The nanobody covers a mixed surface on an EthD domain-containing protein from Alphaproteobacteria. Helices supply nonpolar side chains interspersed with polar and acidic ones, neighbouring strands add a hydrophobic patch, and an adjoining loop carries an arginine. All structures and outcomes here are computed, and none has been tested experimentally.

Target sequence: MFKAVCLLKRRPGMSFEEFVEYYETNHRKLGEKWLNGPTRYVRRYLHPVNNPVSGETPELDYDVLTEMWFETREAFDVAMAALSRPEAAQEILEDEVKLFDRSKISLCWIEERESDLR

Starting nanobody sequence: QVQLVESGGGLVQAGGSLRLSCAASGSLVDAANRGWYRQAPGKQRELVAAINENGSTNYADSVKGRFTISRDNAKNTVYLQMNSLKPGDTAVYYCNLKLMTTLADADYWGQGTQVTVSS

Computed backbone of the complex, before any changes:
Amino acid sequence: MFKAVCLLKRRPGMSFEEFVEYYETNHRKLGEKWLNGPTRYVRRYLHPVNNPVSGETPELDYDVLTEMWFETREAFDVAMAALSRPEAAQEILEDEVKLFDRSKISLCWIEERESDLR
Amino acid sequence: QVQLVESGGGLVQAGGSLRLSCAASGSLVDAANRGWYRQAPGKQRELVAAINENGSTNYADSVKGRFTISRDNAKNTVYLQMNSLKPGDTAVYYCNLKLMTTLADADYWGQGTQVTVSS
């Protein structure tokens, strides 16, 4: 299983509620349209909690972790190549400028170390 | 859906100057990174200069201090000012427009304009 995650922040001037609404009603559908062959496509919205030391609830650097899982690295590479087609990139970019702070986009893949909890 | 038209190439003597232009048409061109690449016969296409949507620039080492990239967003046009031209700058120059998404980049290319620097 190959697991990629995007770390994303809403654009300036957008509320968290507006961000979730737009992502789930518009941008999610573009992901489903253009993303070829994921086994999971998940938006994990982050809700900060009060810091017990400072007494404040922090502003997080990201609002959402968007996970895309693929059976293999090769399946992920095929999916990224499909997204590099001009028609896909143009439609996705049109929506990204409405939704994300593009200066804060990060993409990584996940290396997992799992404990045996018997 | 994005189209690029280069102009301004030609024949120039070594030490001379040329200014290349690349007009873009289509949506989202102002949110894109723009660049100039060149390809001499028998060589691979190489980056010459790039300018991103926030105006930051990047240059190949071989052209630093001699070439300047700039953009005019009102005209959707990028320029390459080429000064102190050398015979080694002879190539077909291609403008590039790169649509950058969270996950992937898509490139658009112009048809190319010939620059020939005579000694």

Numbering runs sequentially along each chain rather than by an antibody scheme. The binder's CDR3 makes most of the initial contacts. Its Leu99 and Thr101 lie against the target's helical Ala89 and Leu93, its Thr102 hydrogen-bonds to target Glu96, and its Leu103 reaches the hydrophobic patch. From CDR1, Leu28 also meets target Leu93, while Glu53 in CDR2 forms a salt bridge with target Arg102. Replacements are always in the binder, and each variant is compared with the parent sequence, the best design so far.

Judged against the parent sequence, S56R with D105S confers essentially no change in predicted binding. Binder position 56, in CDR2, makes no steady contact as serine or arginine. In CDR3, position 105 hydrogen-bonds to target Ser84 through its backbone, which serine can do as well as aspartate. Neither replacement is kept.

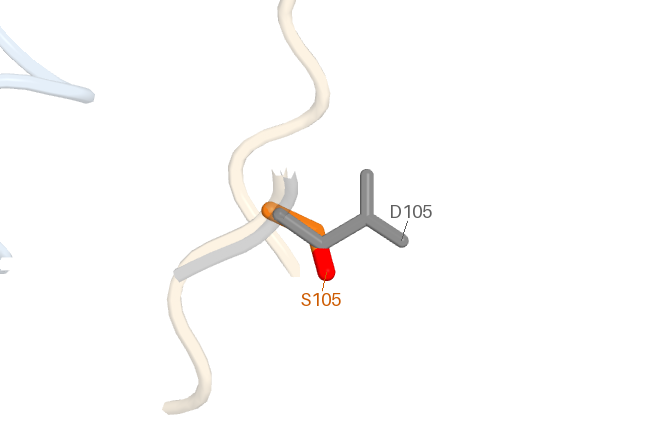
D105S is shown with the old side chain in gray and the new in orange; target residues, blue in these close-ups, are too distant to appear here. Here and below, any dashes link polar atoms that lie close in one sampled model; the description keeps to bonds found in a majority of the models.

The variant with T101I and A106V is classified as affinity-reducing in the prediction. Binder Thr101 originally rests on target Ala89, Ile92 and Leu93, and Ala106 only grazes the stretch around Pro86. Both CDR3 replacements add nonpolar bulk, which may crowd the helix, but the variant has no reliable modelled placement to show this. It is discarded.

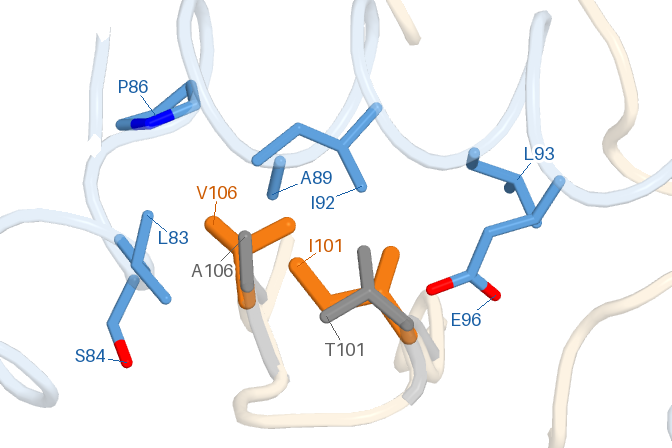
T101I and A106V are shown near target Pro86, Ala89, Ile92 and Leu93.

Once L28E and L99Y are made, the computed interaction is undermined. Both binder leucines had touched target Leu93, and the new complex cannot be placed with confidence. Glutamate at 28 would bring a negative charge near target Glu94, while tyrosine at 99 would need more room beside Ala89 and Gln90. Either could be responsible, and both leucines stay.

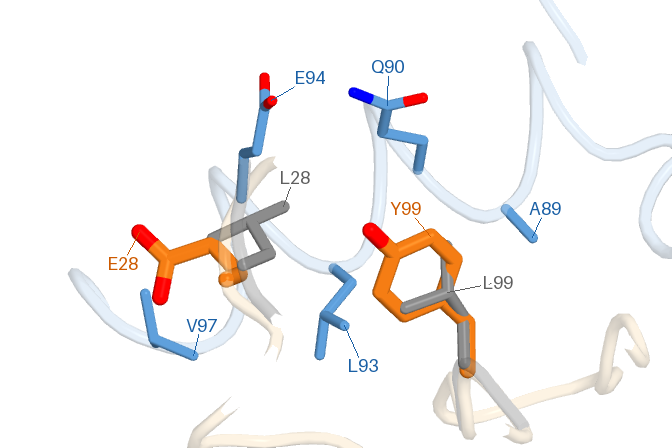
L28E and L99Y are shown with target Ala89, Gln90, Leu93 and Glu94.

If T102R and A106W are made, the binder is expected to bind much worse. Binder Thr102 sits against target Cys6 and Ile105 while bonding to Glu96. Arginine might seem a good partner for that glutamate, but it is long for a partly nonpolar recess, and tryptophan greatly enlarges position 106. With no trustworthy docked structure, crowding remains an inference. The parent sequence stands.

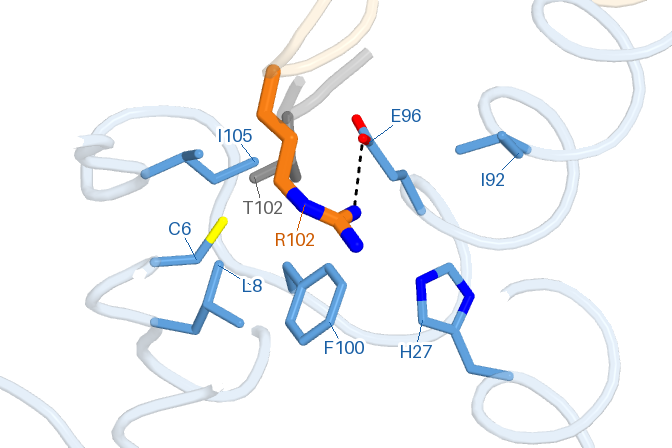
T102R is shown among target Cys6, Leu8, Glu96 and Ile105.

Relative to the parent sequence, L28W with A104Q confers sharply diminished predicted binding. Binder Leu28 lies on target Leu93 and Glu94, and the methyl group of Ala104 fits against Leu83 and Ser84. An indole ring and a long polar amide could each disturb such close packing, though the variant's arrangement is too uncertain to tell. Both are dropped.

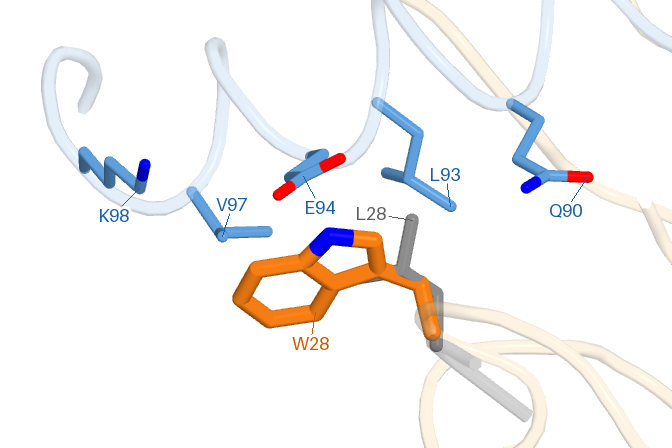
L28W is shown beside target Gln90, Leu93, Glu94 and Val97.

The pair T102I and Y108G is classed as roughly affinity-neutral by computation. Binder Ile102 keeps the backbone bond to target Glu96 but lacks the hydroxyl for a side-chain bond, and it exchanges contact with Cys6 for Leu8 and Phe100. Glycine at 108 gives up the tyrosine's contact with target Pro86, while the backbone of binder Val2 gains a bond to Gln90. Gains and losses may cancel, and the parent sequence is retained.

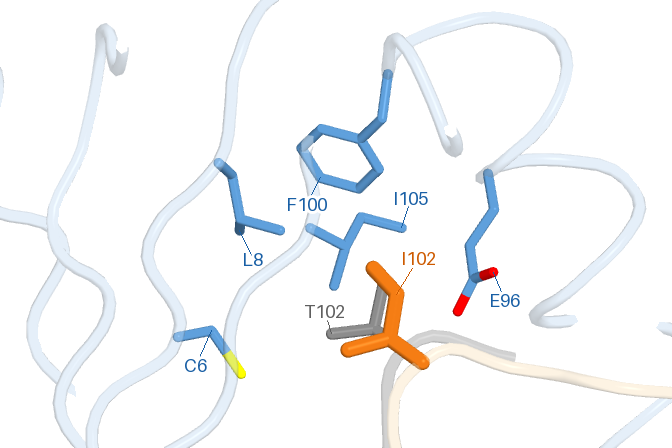
T102I is shown with target Cys6, Leu8, Glu96, Phe100 and Ile105.

With T102V and A104R in place, the modelled interaction is weakened, and no dependable binding geometry emerges. Valine has threonine's shape but no hydroxyl to offer target Glu96. Since isoleucine was tolerated there, suspicion falls more on the long, charged Arg104, which replaces a small residue against target Leu83 and Ser84. The effects are not separated, and neither change is kept.

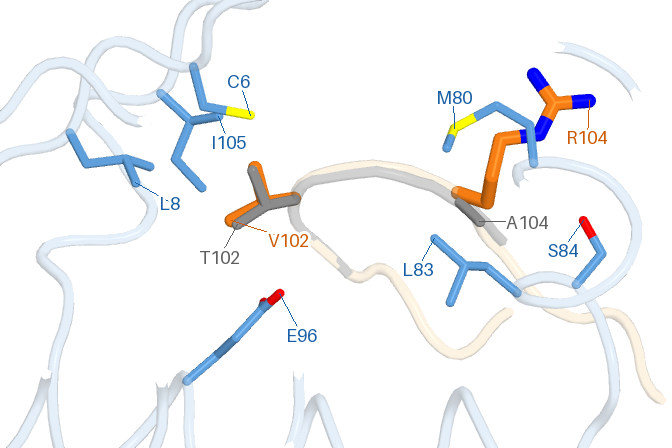
T102V and A104R are shown near target Cys6, Leu83, Ser84 and Glu96.

Given L103F and A106P, the binder is predicted to bind far worse. Binder Leu103 nestles among target Cys6, Met68, Met80, Leu83 and Leu107. A flat, rigid ring may fit this pocket poorly, and proline at 106 may distort the CDR3 backbone. The prediction settles on no clear complex, and the variant is set aside.

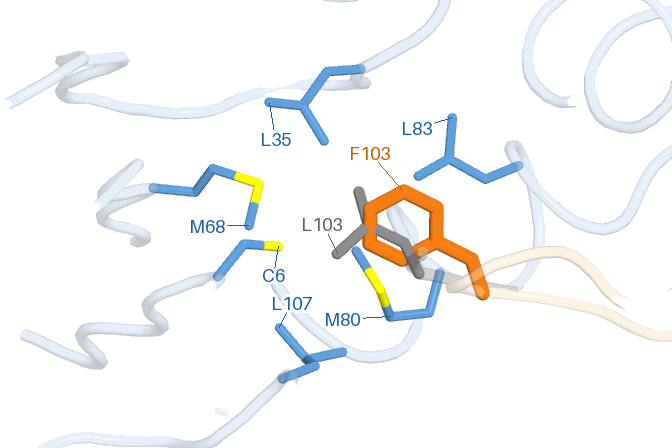
L103F is shown among target Cys6, Met68, Met80, Leu83 and Leu107.

Against the parent sequence, N54F with D105S confers improved predicted binding. Binder Asn54, in CDR2, had no steady partner, whereas phenylalanine lies against target Arg102 and Ser103; aromatic rings often pack well on arginine. Binder Ser105 keeps the backbone bond to Ser84, although Tyr108 loses touch with target Pro86. Because D105S appeared earlier in a neutral pair, the ring is the likelier cause. Both replacements enter the parent sequence.

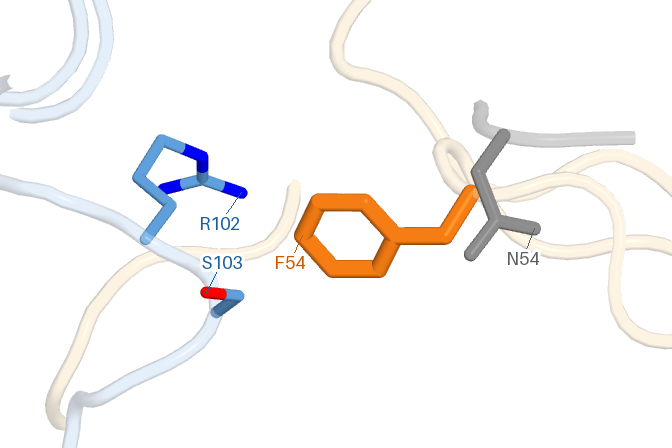
N54F is shown beside target Arg102 and Ser103.

The variant carrying A31Y and T102S is classified as affinity-enhancing in the model. In CDR1, alanine at 31 touched only target Leu93, while tyrosine extends to Val97 and covers more of the nonpolar helix face. Binder Ser102 preserves the bonds to target Glu96 and the contact with Ile105, but leaves Cys6. Binder Ser27 also loses its bond to Gln90, and Leu103 its contact with Met80. The added aromatic packing may outweigh these losses, and both changes are carried forward.

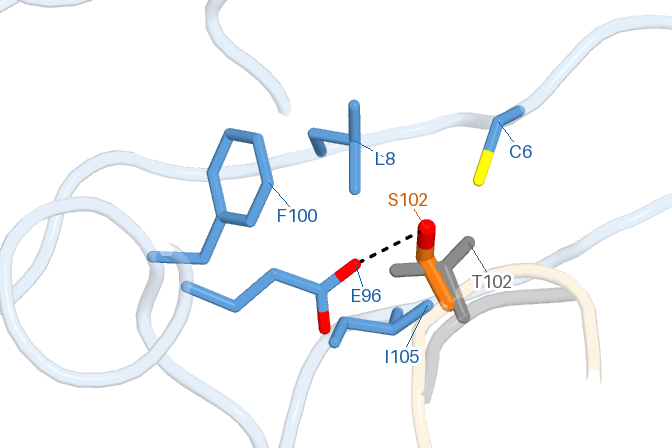
T102S is shown with target Cys6, Glu96 and Ile105.

Once E53Q and T101M are introduced, the predicted interaction is severely undermined. Glutamine removes the charge that pairs binder position 53 with target Arg102. Methionine puts a longer chain where threonine fitted against target Ala89, Ile92 and Leu93. Either is a plausible cause, but the binder's position is now too uncertain to decide. The parent sequence is unchanged.

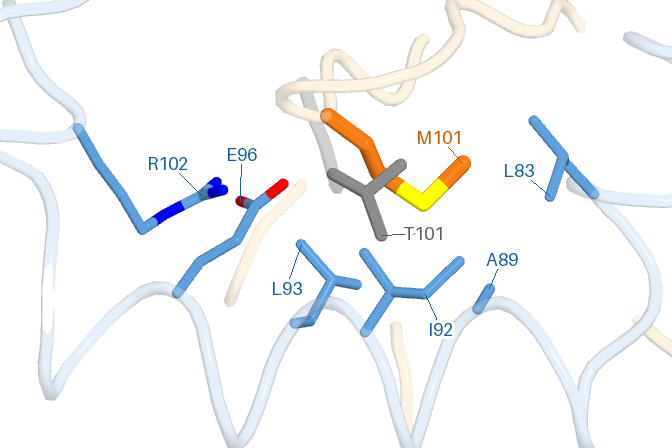
T101M is shown against target Ala89, Ile92 and Leu93.

If S102H and A106E are made, the binder is expected to bind much worse. Binder His102 still bonds to target Glu96 and adds contacts with Cys6, Leu8, His27 and Phe100. Binder Glu106 now rests on Pro86, while Leu99 loses Gln90. The contacts alone do not explain the decline; the ring may be cramped, or the new charge poorly placed. Both are rejected.

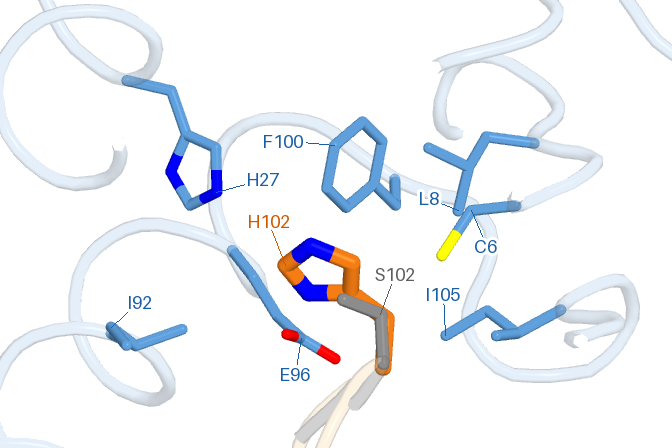
S102H is shown among target Cys6, Leu8, His27, Glu96 and Phe100.

Compared with the parent sequence, Y31Q with L99I confers diminished binding in the prediction. Binder Gln31 still reaches target Leu93 and Val97, and Ile99 keeps Gln90 and Leu93 while adding Ala89. No partner is lost, so the explanation may lie in fit: an amide covers nonpolar surface less well than a ring, and isoleucine branches closer to the backbone than leucine. Neither is adopted.

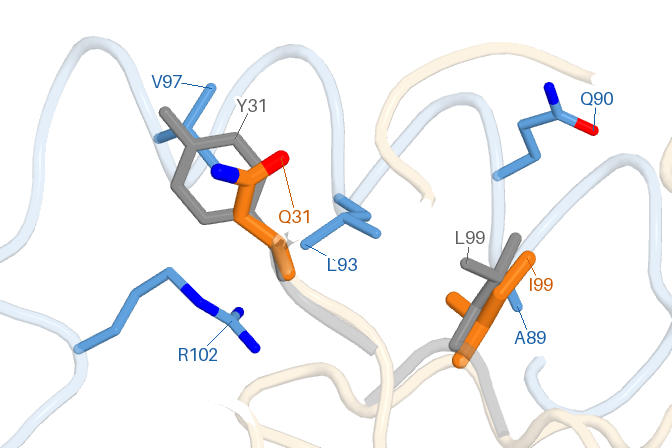
Y31Q and L99I are shown with target Ala89, Gln90, Leu93 and Val97.

The combination of E53Y and S102F is classed as strongly affinity-reducing by computation. Binder Tyr53 loses the salt bridge and only brushes target Arg102. Binder Phe102 gains nonpolar contacts with target Cys6, Leu8 and Phe100 but has only the backbone bond to Glu96. Binder Leu103 regains Met80, while Tyr31 slips off Leu93. The extra packing apparently cannot offset the lost interactions, and the variant is discarded.

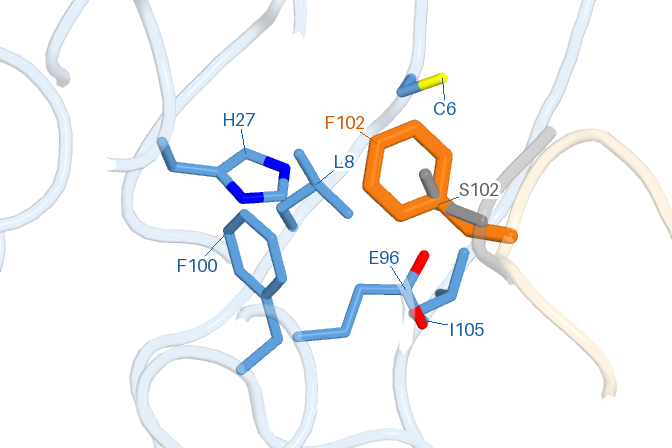
S102F is shown among target Cys6, Leu8, Glu96, Phe100 and Ile105.

After S102T and S105P are made, the modelled interaction is greatly weakened. Binder Thr102 recovers target Cys6, Pro105 keeps the backbone bond to Ser84, and Leu103 again meets Met80. However, binder Thr101 loses target Leu93, and Ala104 loses Leu83. Threonine served at 102 in earlier parent sequences, so proline's constraint on the loop is the more plausible cause. Both serines remain.

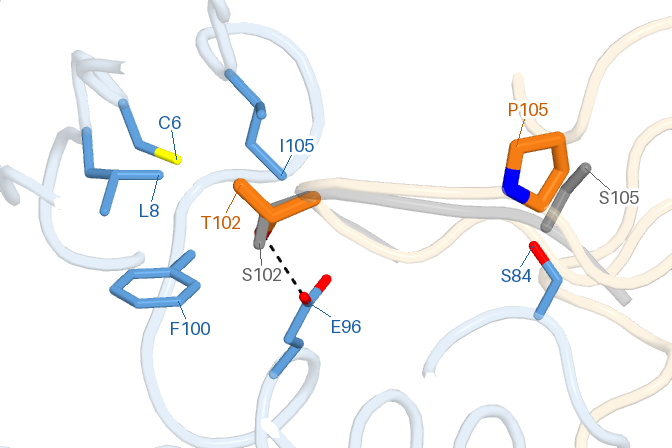
S102T and S105P are shown near target Cys6, Ser84, Glu96 and Ile105.

With N33T and M100G, the binder is predicted to bind better. Binder position 33, in CDR1, has no steady target contact before or after, and Gly100 keeps methionine's backbone bond to target Arg102. These contacts do not account for the gain, though glycine's flexibility might help CDR3 settle. Both replacements are kept.

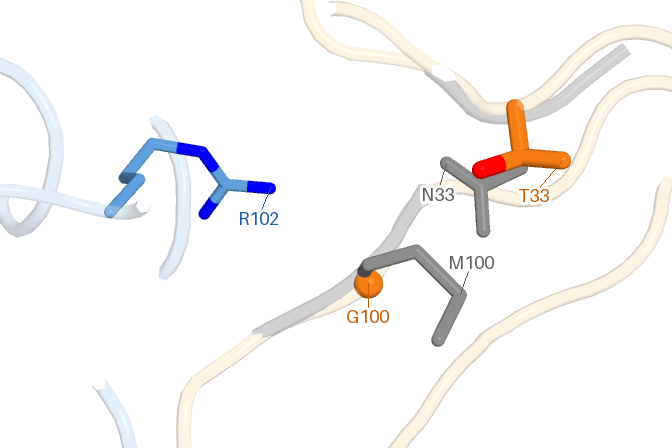
M100G and N33T are shown with target Arg102.

This variant is the best overall, with a confidently modelled interface and far better predicted binding than the starting nanobody. It carries A31Y, N33T, N54F, M100G, T102S and D105S.

Final nanobody sequence: QVQLVESGGGLVQAGGSLRLSCAASGSLVDYATRGWYRQAPGKQRELVAAINEFGSTNYADSVKGRFTISRDNAKNTVYLQMNSLKPGDTAVYYCNLKLGTSLASADYWGQGTQVTVSS

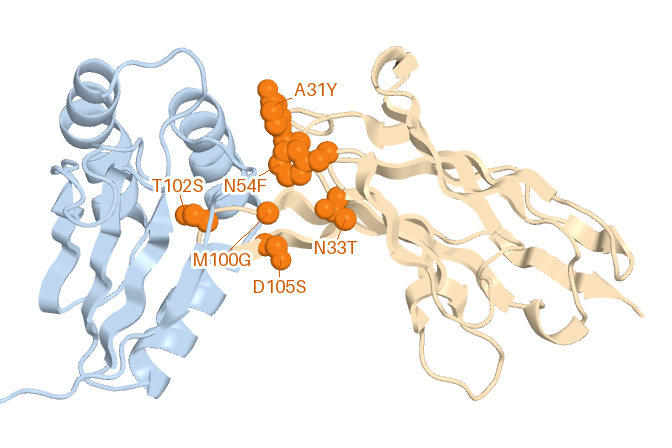
The final complex is shown with the target in pale blue, the binder in pale orange and the changed side chains as orange spheres.

For this target, the predictions favor a compact CDR3 flanked by aromatic contacts. Binder Leu103 fills the pocket formed by target Cys6, Met68, Leu83 and Leu107, with small Thr101 and Ala104 against the helical surface. Binder position 102 suits a small hydroxyl side chain that bonds to target Glu96, although isoleucine appears tolerable. The helix face around target Leu93 and Val97 favors the binder's leucines at 28 and 99 and tyrosine at 31. Target Arg102 is best met by an acid at binder position 53 and an aromatic ring at 54. Binder positions 100 and 105 bond through their backbones and need no large side chain.

The predictions disfavor enlarging binder positions 101, 104 or 106, placing arginine or a ring at 102, putting proline in this part of CDR3, and removing the charge at 53. Because every replacement was tested in a pair, these preferences are inferences, but the variants repeatedly show that touching more target residues need not improve predicted binding.